# Binding a helical surface of an HxlR family regulator

The binder covered a largely hydrophobic surface on an HxlR family transcriptional regulator from Ferroplasma. Helices near the target's N terminus, a short loop among them and the C-terminal helix together formed this site. The binder was an 87-residue miniprotein with three helices, and each trial made one or more replacements in the working design, the best variant up to that point. All structures and binding changes were computed predictions, not measurements.

Target sequence: MTYLELKEIGSGKEFLDKYSDIMRMWTVPIMLAIERHGEAGFNQIKKDVKGINSTTLSTTLGMLEKYGLLERVIIPAKPVRVKYSLTDKGKELYKISLNLATLIDDL

Starting binder sequence: SKAEEILRDFFIRAGVLSQLVISSVPEGKEEKAINKFFDFEEGRILKAKENSEISEEEFEEFLEFLEEQKKEMIKDVKETLRERKEQ

Predicted starting complex, target first:
Amino acid sequence: MTYLELKEIGSGKEFLDKYSDIMRMWTVPIMLAIERHGEAGFNQIKKDVKGINSTTLSTTLGMLEKYGLLERVIIPAKPVRVKYSLTDKGKELYKISLNLATLIDDL
Amino acid sequence: SKAEEILRDFFIRAGVLSQLVISSVPEGKEEKAINKFFDFEEGRILKAKENSEISEEEFEEFLEFLEEQKKEMIKDVKETLRERKEQ
Repeated sequence: MTYLELKEIGSGKEFLDKYSDIMRMWTVPIMLAIERHGEAGFNQIKKDVKGINSTTLSTTLGMLEKYGLLERVIIPAKPVRVKYSLTDKGKELYKISLNLATLIDDL
Repeated sequence: SKAEEILRDFFIRAGVLSQLVISSVPEGKEEKAINKFFDFEEGRILKAKENSEISEEEFEEFLEFLEEQKKEMIKDVKETLRERKEQ
């Protein structure tokens, strides 16, 4: 199967559609912010990711949860707190981000 | 197939690299970072051919694909950075 067949038709199109949803501009910064803390609430992520607005953060978190890259963590406290953490799949993407950051550090 | 796996893994790394270049690479160094990434990707597909994981025909197709993707990434990163300056 050639890359043209994957790019234009069939299963390659389904992958590219999912990829487009996941690889939005803020996805990598958001995942780095979450993993820095192990788990992080909405306001902490917004503070760490400079320039993101609340609507974009909310939308991106929902999409990342939909694709299984992060999960909500319910903290049994008063009041109850909601935090986000990376799933094992999300941690795989985080590790790719670290490896590529190392690759380009020698510029 | 192995070729499909290689292609999917490439798109994931390319997407991450693009975001890192936009967010973290110093102005004027973006193309150099992209070139370095694609040099490593060419090495990956050469190793896959040497290990008989892809055919000679698939290897040649991947090289053409990588050259096209490099040109597209350079264009897209430059456009994104220009749009940010216009804000």

## Trial 1: L17Y

The L17Y variant was built from the starting design and was predicted to be a far weaker binder. Leu17, on binder helix 1, had rested against target Ile104. With tyrosine there, the binder could not be placed reliably on the target. The larger ring or its polar hydroxyl might have suited this hydrophobic spot poorly, but this trial alone could not separate the two. Leu17 stayed.

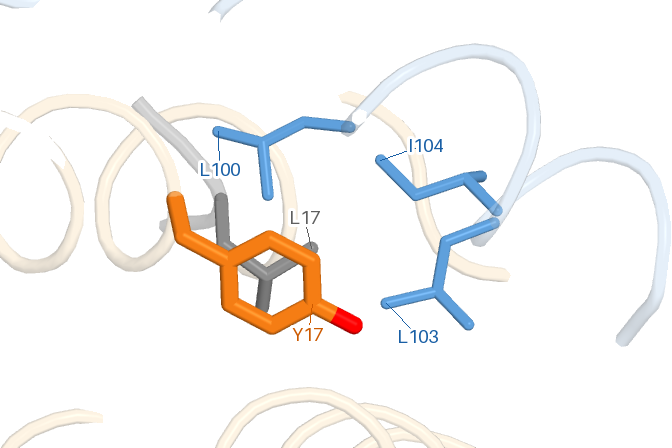
L17Y is shown with the old side chain in gray, the new one in orange, and target Leu100, Leu103 and Ile104 in blue. In every panel, a dashed line is a polar contact in that particular model; the text counts only contacts that most of the models share.

## Trial 2: L20Y

L20Y seemed to hurt predicted binding severely. Leu20, one turn further along binder helix 1, had nestled against target Leu100 and Ala101, whereas the variant had no dependable binding geometry. A side chain facing an alanine sits close to the opposing backbone, so there was probably little room for tyrosine. The replacement was dropped.

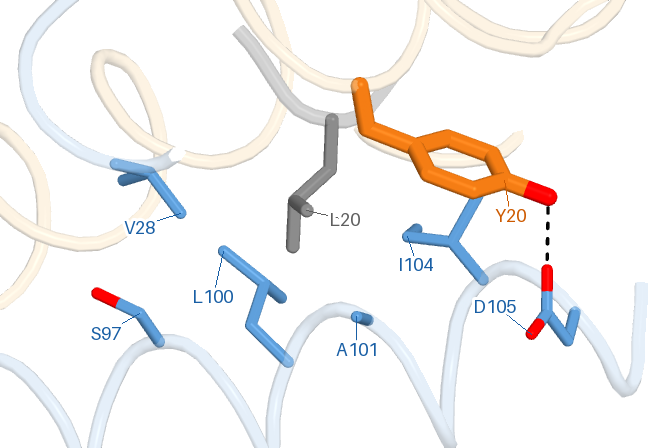
L20Y is shown among target Val28, Ser97, Leu100, Ala101 and Ile104.

## Trial 3: Q19K

Modelled in complex with the target, the Q19K variant appeared to bind far more weakly. Gln19, on binder helix 1, had hydrogen-bonded to the backbone of target Arg24 and Val28 while touching Met25 and Val28. The variant's placement was uncertain. A glutamine amide can both donate and accept hydrogen bonds, whereas lysine only donates and brings a charge that is costly to bury, which plausibly explained the loss. Gln19 was kept.

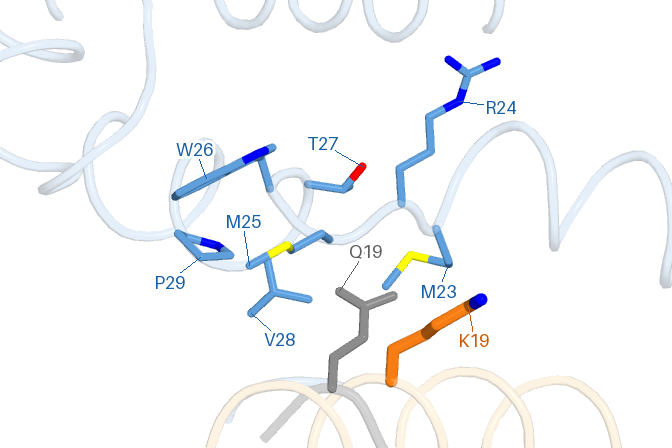
Q19K is shown beside the target segment from Met23 to Pro29.

## Trial 4: Q19V

The Q19V variant, also made from the starting design, was computed to be much the weaker binder. No trustworthy complex emerged. Valine is uncharged, but its short side chain cannot form the hydrogen bonds that binder Gln19 had made to the target backbone. Together with the lysine result, this suggested a need for the amide itself. The working design was unchanged.

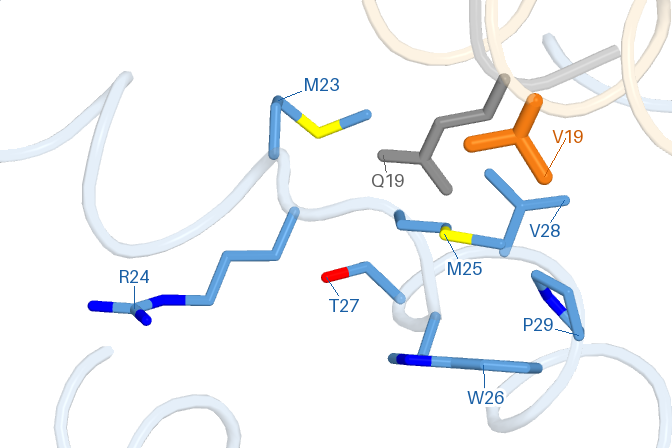
Q19V is shown with target Arg24, Met25, Val28 and their neighbours.

## Trial 5: E4D+K29R+E68S

E4D+K29R+E68S appeared to weaken predicted binding. On the binder, Glu4 in helix 1 had touched target Met1 and Leu6, Lys29 in a loop had touched target Leu107, and Glu68 in helix 3 had lacked a lasting partner. The variant could not be positioned with confidence. Aspartate and serine favor helices less than glutamate does, which offered one possible cause, but no single replacement could be blamed. None was kept.

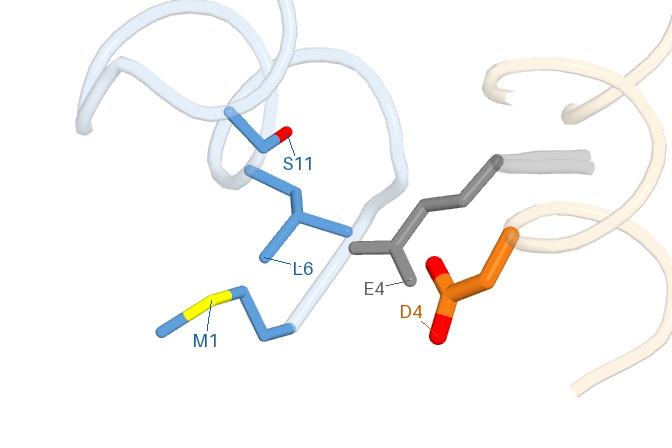
E4D is shown near target Met1, Leu6 and Ser11.

## Trial 6: I12A+L17I+Q69S

In the modelled complex, I12A+L17I+Q69S looked like a far weaker binder. In binder helix 1, Ile12 had met target Phe15 and Leu17 had met target Ile104, while Gln69 in helix 3 had made no consistent contact. The new contacts could not be read reliably. Alanine removed hydrophobic bulk and isoleucine moved a branch toward the backbone, so either might have loosened the fit, although their effects were not isolated. The set was discarded.

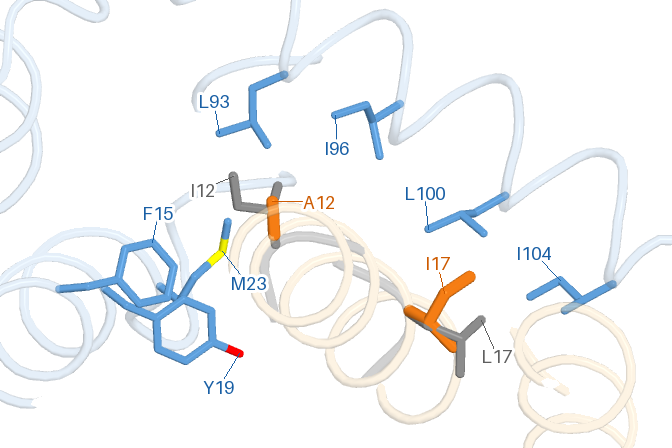
I12A and L17I are shown with the variant laid onto the earlier design's pose, near target Phe15, Met23, Leu100 and Ile104.

## Trial 7: L17F

The L17F variant was built from the starting design and was predicted to be the stronger binder. Where binder Leu17 had reached only target Ile104, Phe17 lay against Leu100, Leu103 and Ile104. Binder Arg13, Phe37 and Thr80 gained contact with target Leu100, Leu103 and Met25, respectively, while binder Ala33 and Lys36 lost their packing against target Ile104 and Leu103.

The ring apparently covered this hydrophobic patch more fully. Since phenylalanine differs from tyrosine only by a hydroxyl, that group became the likely cause of the loss in trial 1. L17F entered the working design.

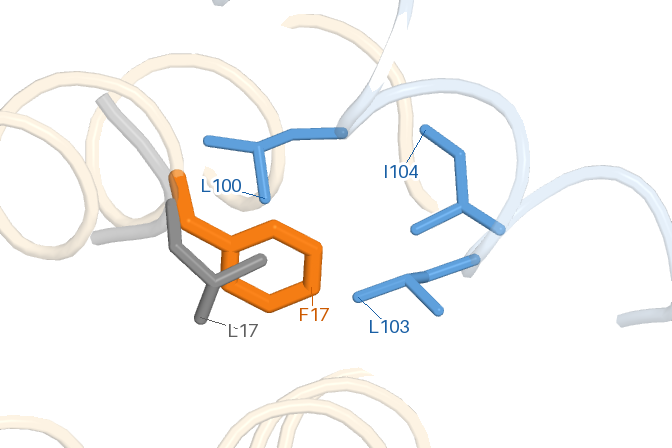
L17F is shown against target Leu100, Leu103 and Ile104.

## Trial 8: L20Y

L20Y, now made alongside Phe17, again seemed to damage predicted binding badly. Binder Leu20 had been surrounded by target Val28, Ser97, Leu100 and Ala101, and with tyrosine the complex was once more poorly defined. The same result in two backgrounds suggested a local mismatch of size or polarity. Leu20 remained.

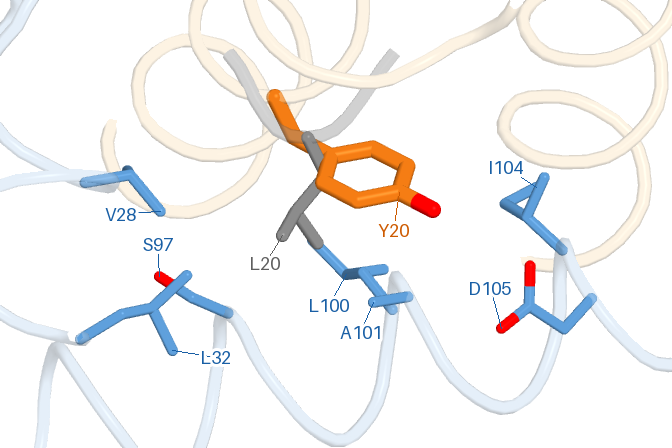
L20Y is shown with target Val28, Leu32, Ser97, Leu100 and Ala101.

## Trial 9: R8K

Modelled with the target, the R8K variant was seemingly a stronger binder. Arg8, on binder helix 1, had hydrogen-bonded to target Ser11 and leaned on Phe15. Lys8 gave up the hydrogen bond, kept target Phe15 and added Leu6. Its slimmer, flexible chain may have fitted better between these nonpolar residues while preserving the charge. R8K was carried forward.

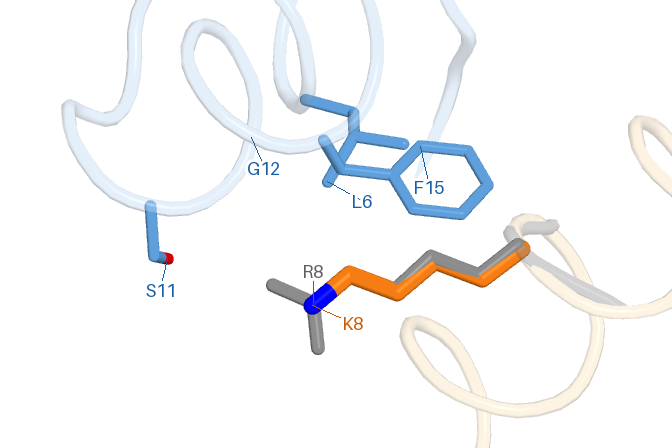
R8K is shown beside target Leu6, Ser11, Gly12 and Phe15.

## Trial 10: V16S

The V16S variant, derived from the working design, was predicted to bind far more weakly. Val16, in the middle of binder helix 1, had sat among target Met23, Val28, Leu93, Ser97 and Leu100. The serine variant found no convincing placement. A smaller, polar side chain would probably have left a gap and buried a hydroxyl in this mostly hydrophobic pocket. Val16 was retained.

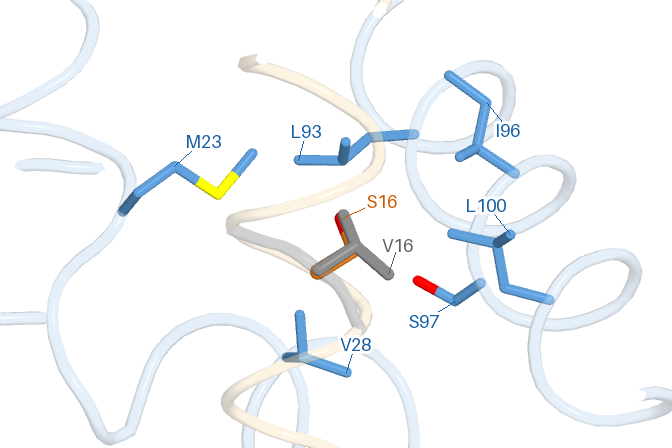
V16S is shown with the variant laid onto the earlier design's pose, among target Met23, Val28, Leu93, Ser97 and Leu100.

## Trial 11: Q19K

Q19K, retried in the current working design, seemed to cut predicted binding sharply. Binder Gln19 had hydrogen-bonded to the backbone of target Arg24, Thr27 and Val28 and touched Met25 and Val28. Lys19 lost all of these and met only target Met23, and binder Val16 also lost contact with target Val28. This supported the inference that the amide anchored helix 1 at the target loop. Gln19 stayed.

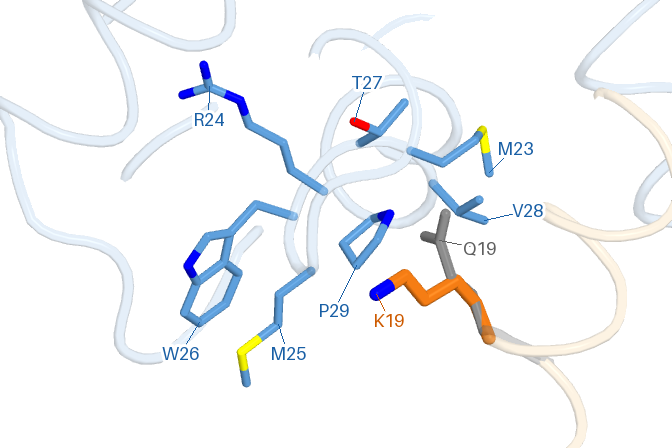
Q19K is shown with target Met23, Arg24, Met25, Thr27 and Val28.

## Trial 12: S23H

In its modelled complex, the S23H variant appeared to be the stronger binder. Ser23, near the end of binder helix 1, had only grazed target Pro29. His23 lay against target Met25, Trp26 and Pro29 and hydrogen-bonded to the Met25 backbone. Binder Gln19 and Ile22 gained packing against target Arg24 and Met25, respectively, although the backbone hydrogen bond from binder Gly15 to target Tyr19 disappeared.

Histidine offers both a flat ring and hydrogen-bonding nitrogens, which likely suited a surface that serine was too short to engage. S23H joined the working design.

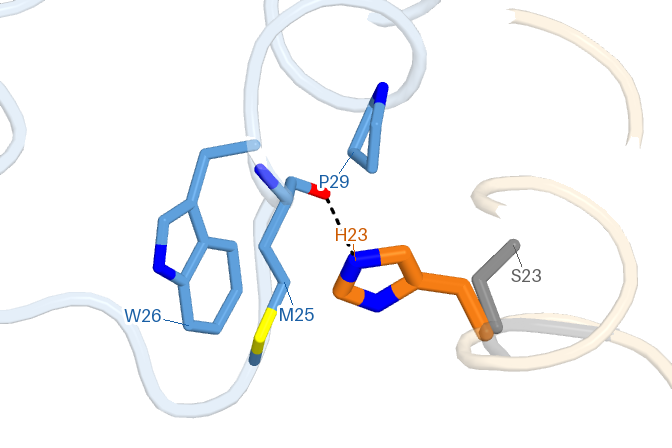
S23H is shown next to target Met25, Trp26 and Pro29.

## Trial 13: F11L+S24Y+R84M

The F11L+S24Y+R84M variant was built from the working design and was predicted to bind more strongly. In binder helix 1, Leu11 kept the contacts of Phe11 with target Tyr3, Phe15 and Tyr19, including the backbone hydrogen bond to Tyr19, but lost Leu6 and Leu16. Binder Ser24 had merely brushed target Ile104, whereas Tyr24 reached target Leu32. In binder helix 3, Met84 met target Met25, as Arg84 had.

Elsewhere, binder Gly15 regained its bond to target Tyr19, binder Thr80 touched target Met25, and binder Pro26 took over from Val25 against target Leu107. The reach of tyrosine and the nonpolar character of methionine were both plausible benefits, but the gain could be assigned only to the set. All three were carried forward.

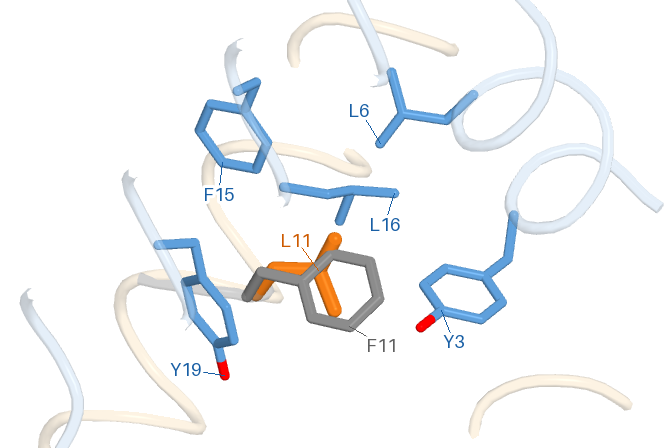
F11L is shown among target Tyr3, Leu6, Phe15, Leu16 and Tyr19.

## Trial 14: P26D

P26D seemed not to matter for predicted binding. Pro26, in the loop after binder helix 1, had rested on target Leu107. Asp26 made no persistent contact, but binder Lys29 now touched that leucine and hydrogen-bonded to its backbone, perhaps compensating. The working design kept Pro26.

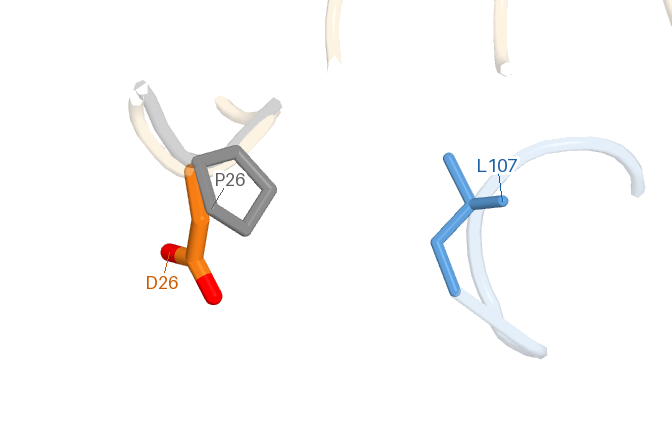
P26D is shown near target Leu107.

## Trial 15: L20I

Modelled on the target, the L20I variant was seemingly little different as a binder. Binder Ile20 kept target Leu100 and Ala101 and exchanged Val28 for Ser97 and Ile104, while binder Gly15 lost its hydrogen bond to target Tyr19. Unlike tyrosine, isoleucine preserved the size and hydrophobicity of leucine, which probably explained the tolerance. It was not adopted.

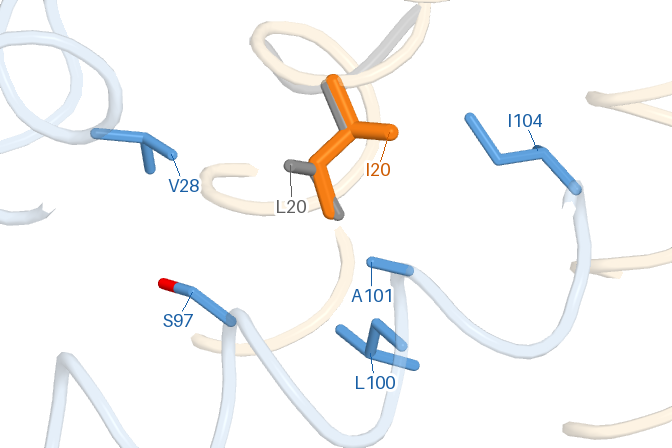
L20I is shown among target Val28, Ser97, Leu100, Ala101 and Ile104.

## Trial 16: R13M

The R13M variant, made from the working design, was predicted to be neither clearly stronger nor weaker. In binder helix 1, Met13 touched target Leu100 just as Arg13 had, and binder Phe40 also reached that leucine. The contact likely needed only a nonpolar stretch of side chain, which both residues supplied. Arg13 remained.

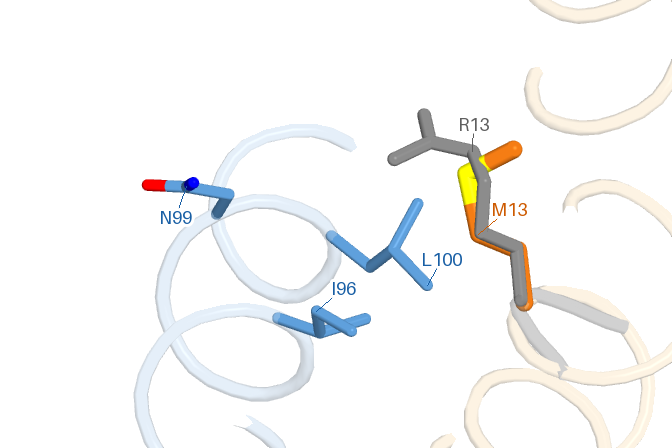
R13M is shown beside target Ile96, Asn99 and Leu100.

## Trial 17: F65N

F65N appeared to have little effect on computed binding. Phe65, on binder helix 3, had lain against target Tyr3, which Asn65 scarcely reached. Binder Leu7 gained target Met1, and binder Glu61 gained target Thr2 while approaching the like-charged target Glu5. The aromatic contact was perhaps dispensable, or these shifts offset its loss. Phe65 was kept.

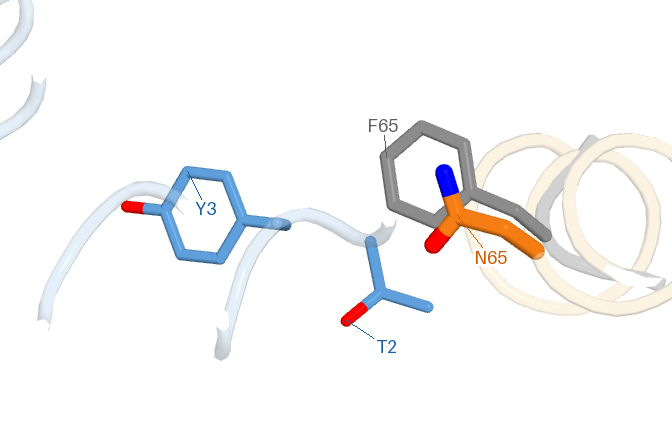
F65N is shown near target Thr2 and Tyr3.

## Trial 18: E4I+K8Y+E61Q

In the modelled complex, E4I+K8Y+E61Q seemed to bind about as well as the working design. Binder Glu4 had only skimmed target Leu6 and Ser11, as binder Glu61 had target Thr2, and neither Ile4 nor Gln61 held a stable contact. Binder Tyr8 leaned on target Phe15 as Lys8 had, and binder Val16 gained target Ile96. Little packing changed, which was consistent with the outcome. The set was not carried forward.

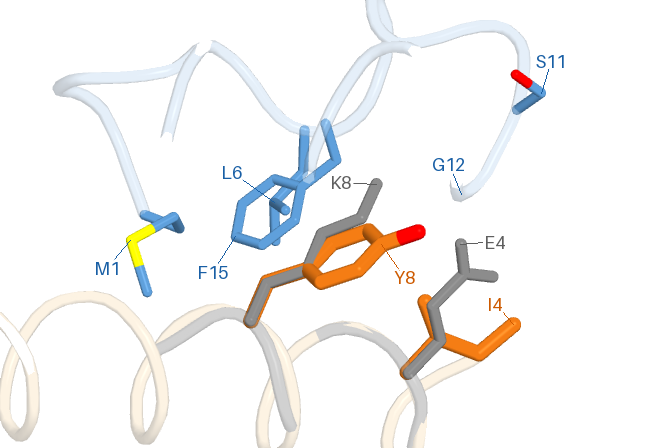
K8Y and E4I are shown with target Met1, Leu6, Ser11, Gly12 and Phe15.

## The resulting design

The best design overall came from trial 13 and carried R8K+F11L+L17F+S23H+S24Y+R84M. It was predicted to bind far better than the starting design, and its interface was modelled with confidence.

Final binder sequence: SKAEEILKDFLIRAGVFSQLVIHYVPEGKEEKAINKFFDFEEGRILKAKENSEISEEEFEEFLEFLEEQKKEMIKDVKETLREMKEQ

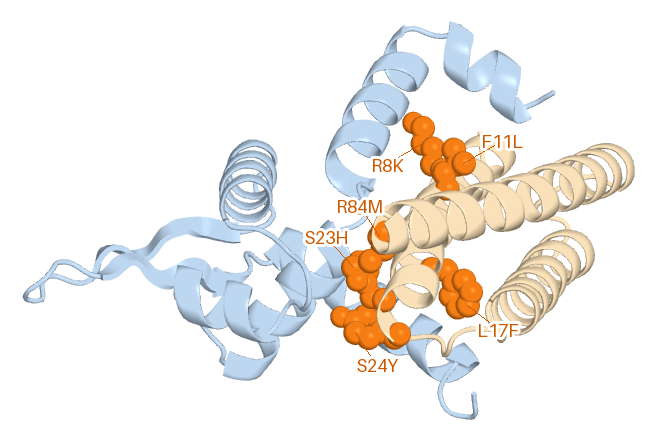
The whole final complex is shown with the target in pale blue, the binder in pale orange, and the side chains that differ from the start as orange spheres.

## What the target wanted from a binder

The predictions favored an interface carried by binder helix 1, with hydrophobic side chains facing the target's C-terminal helix. These were valine at binder position 16, phenylalanine at 17, and leucine or isoleucine at 20. Beside them, the target loop around Arg24 and Met25 was best served by side chains that could both pack and hydrogen-bond to backbone, namely glutamine at binder position 19 and histidine at 23.

Around this core of the binder, lysine was favored over arginine at position 8, and Leu11, Tyr24 and Met84 were favored as a group. Binder positions 13, 26 and 65 each tolerated the replacement tried. The predictions argued most clearly against serine in the hydrophobic pocket at binder position 16, tyrosine at 17 or 20, and trading the Gln19 amide for lysine or valine.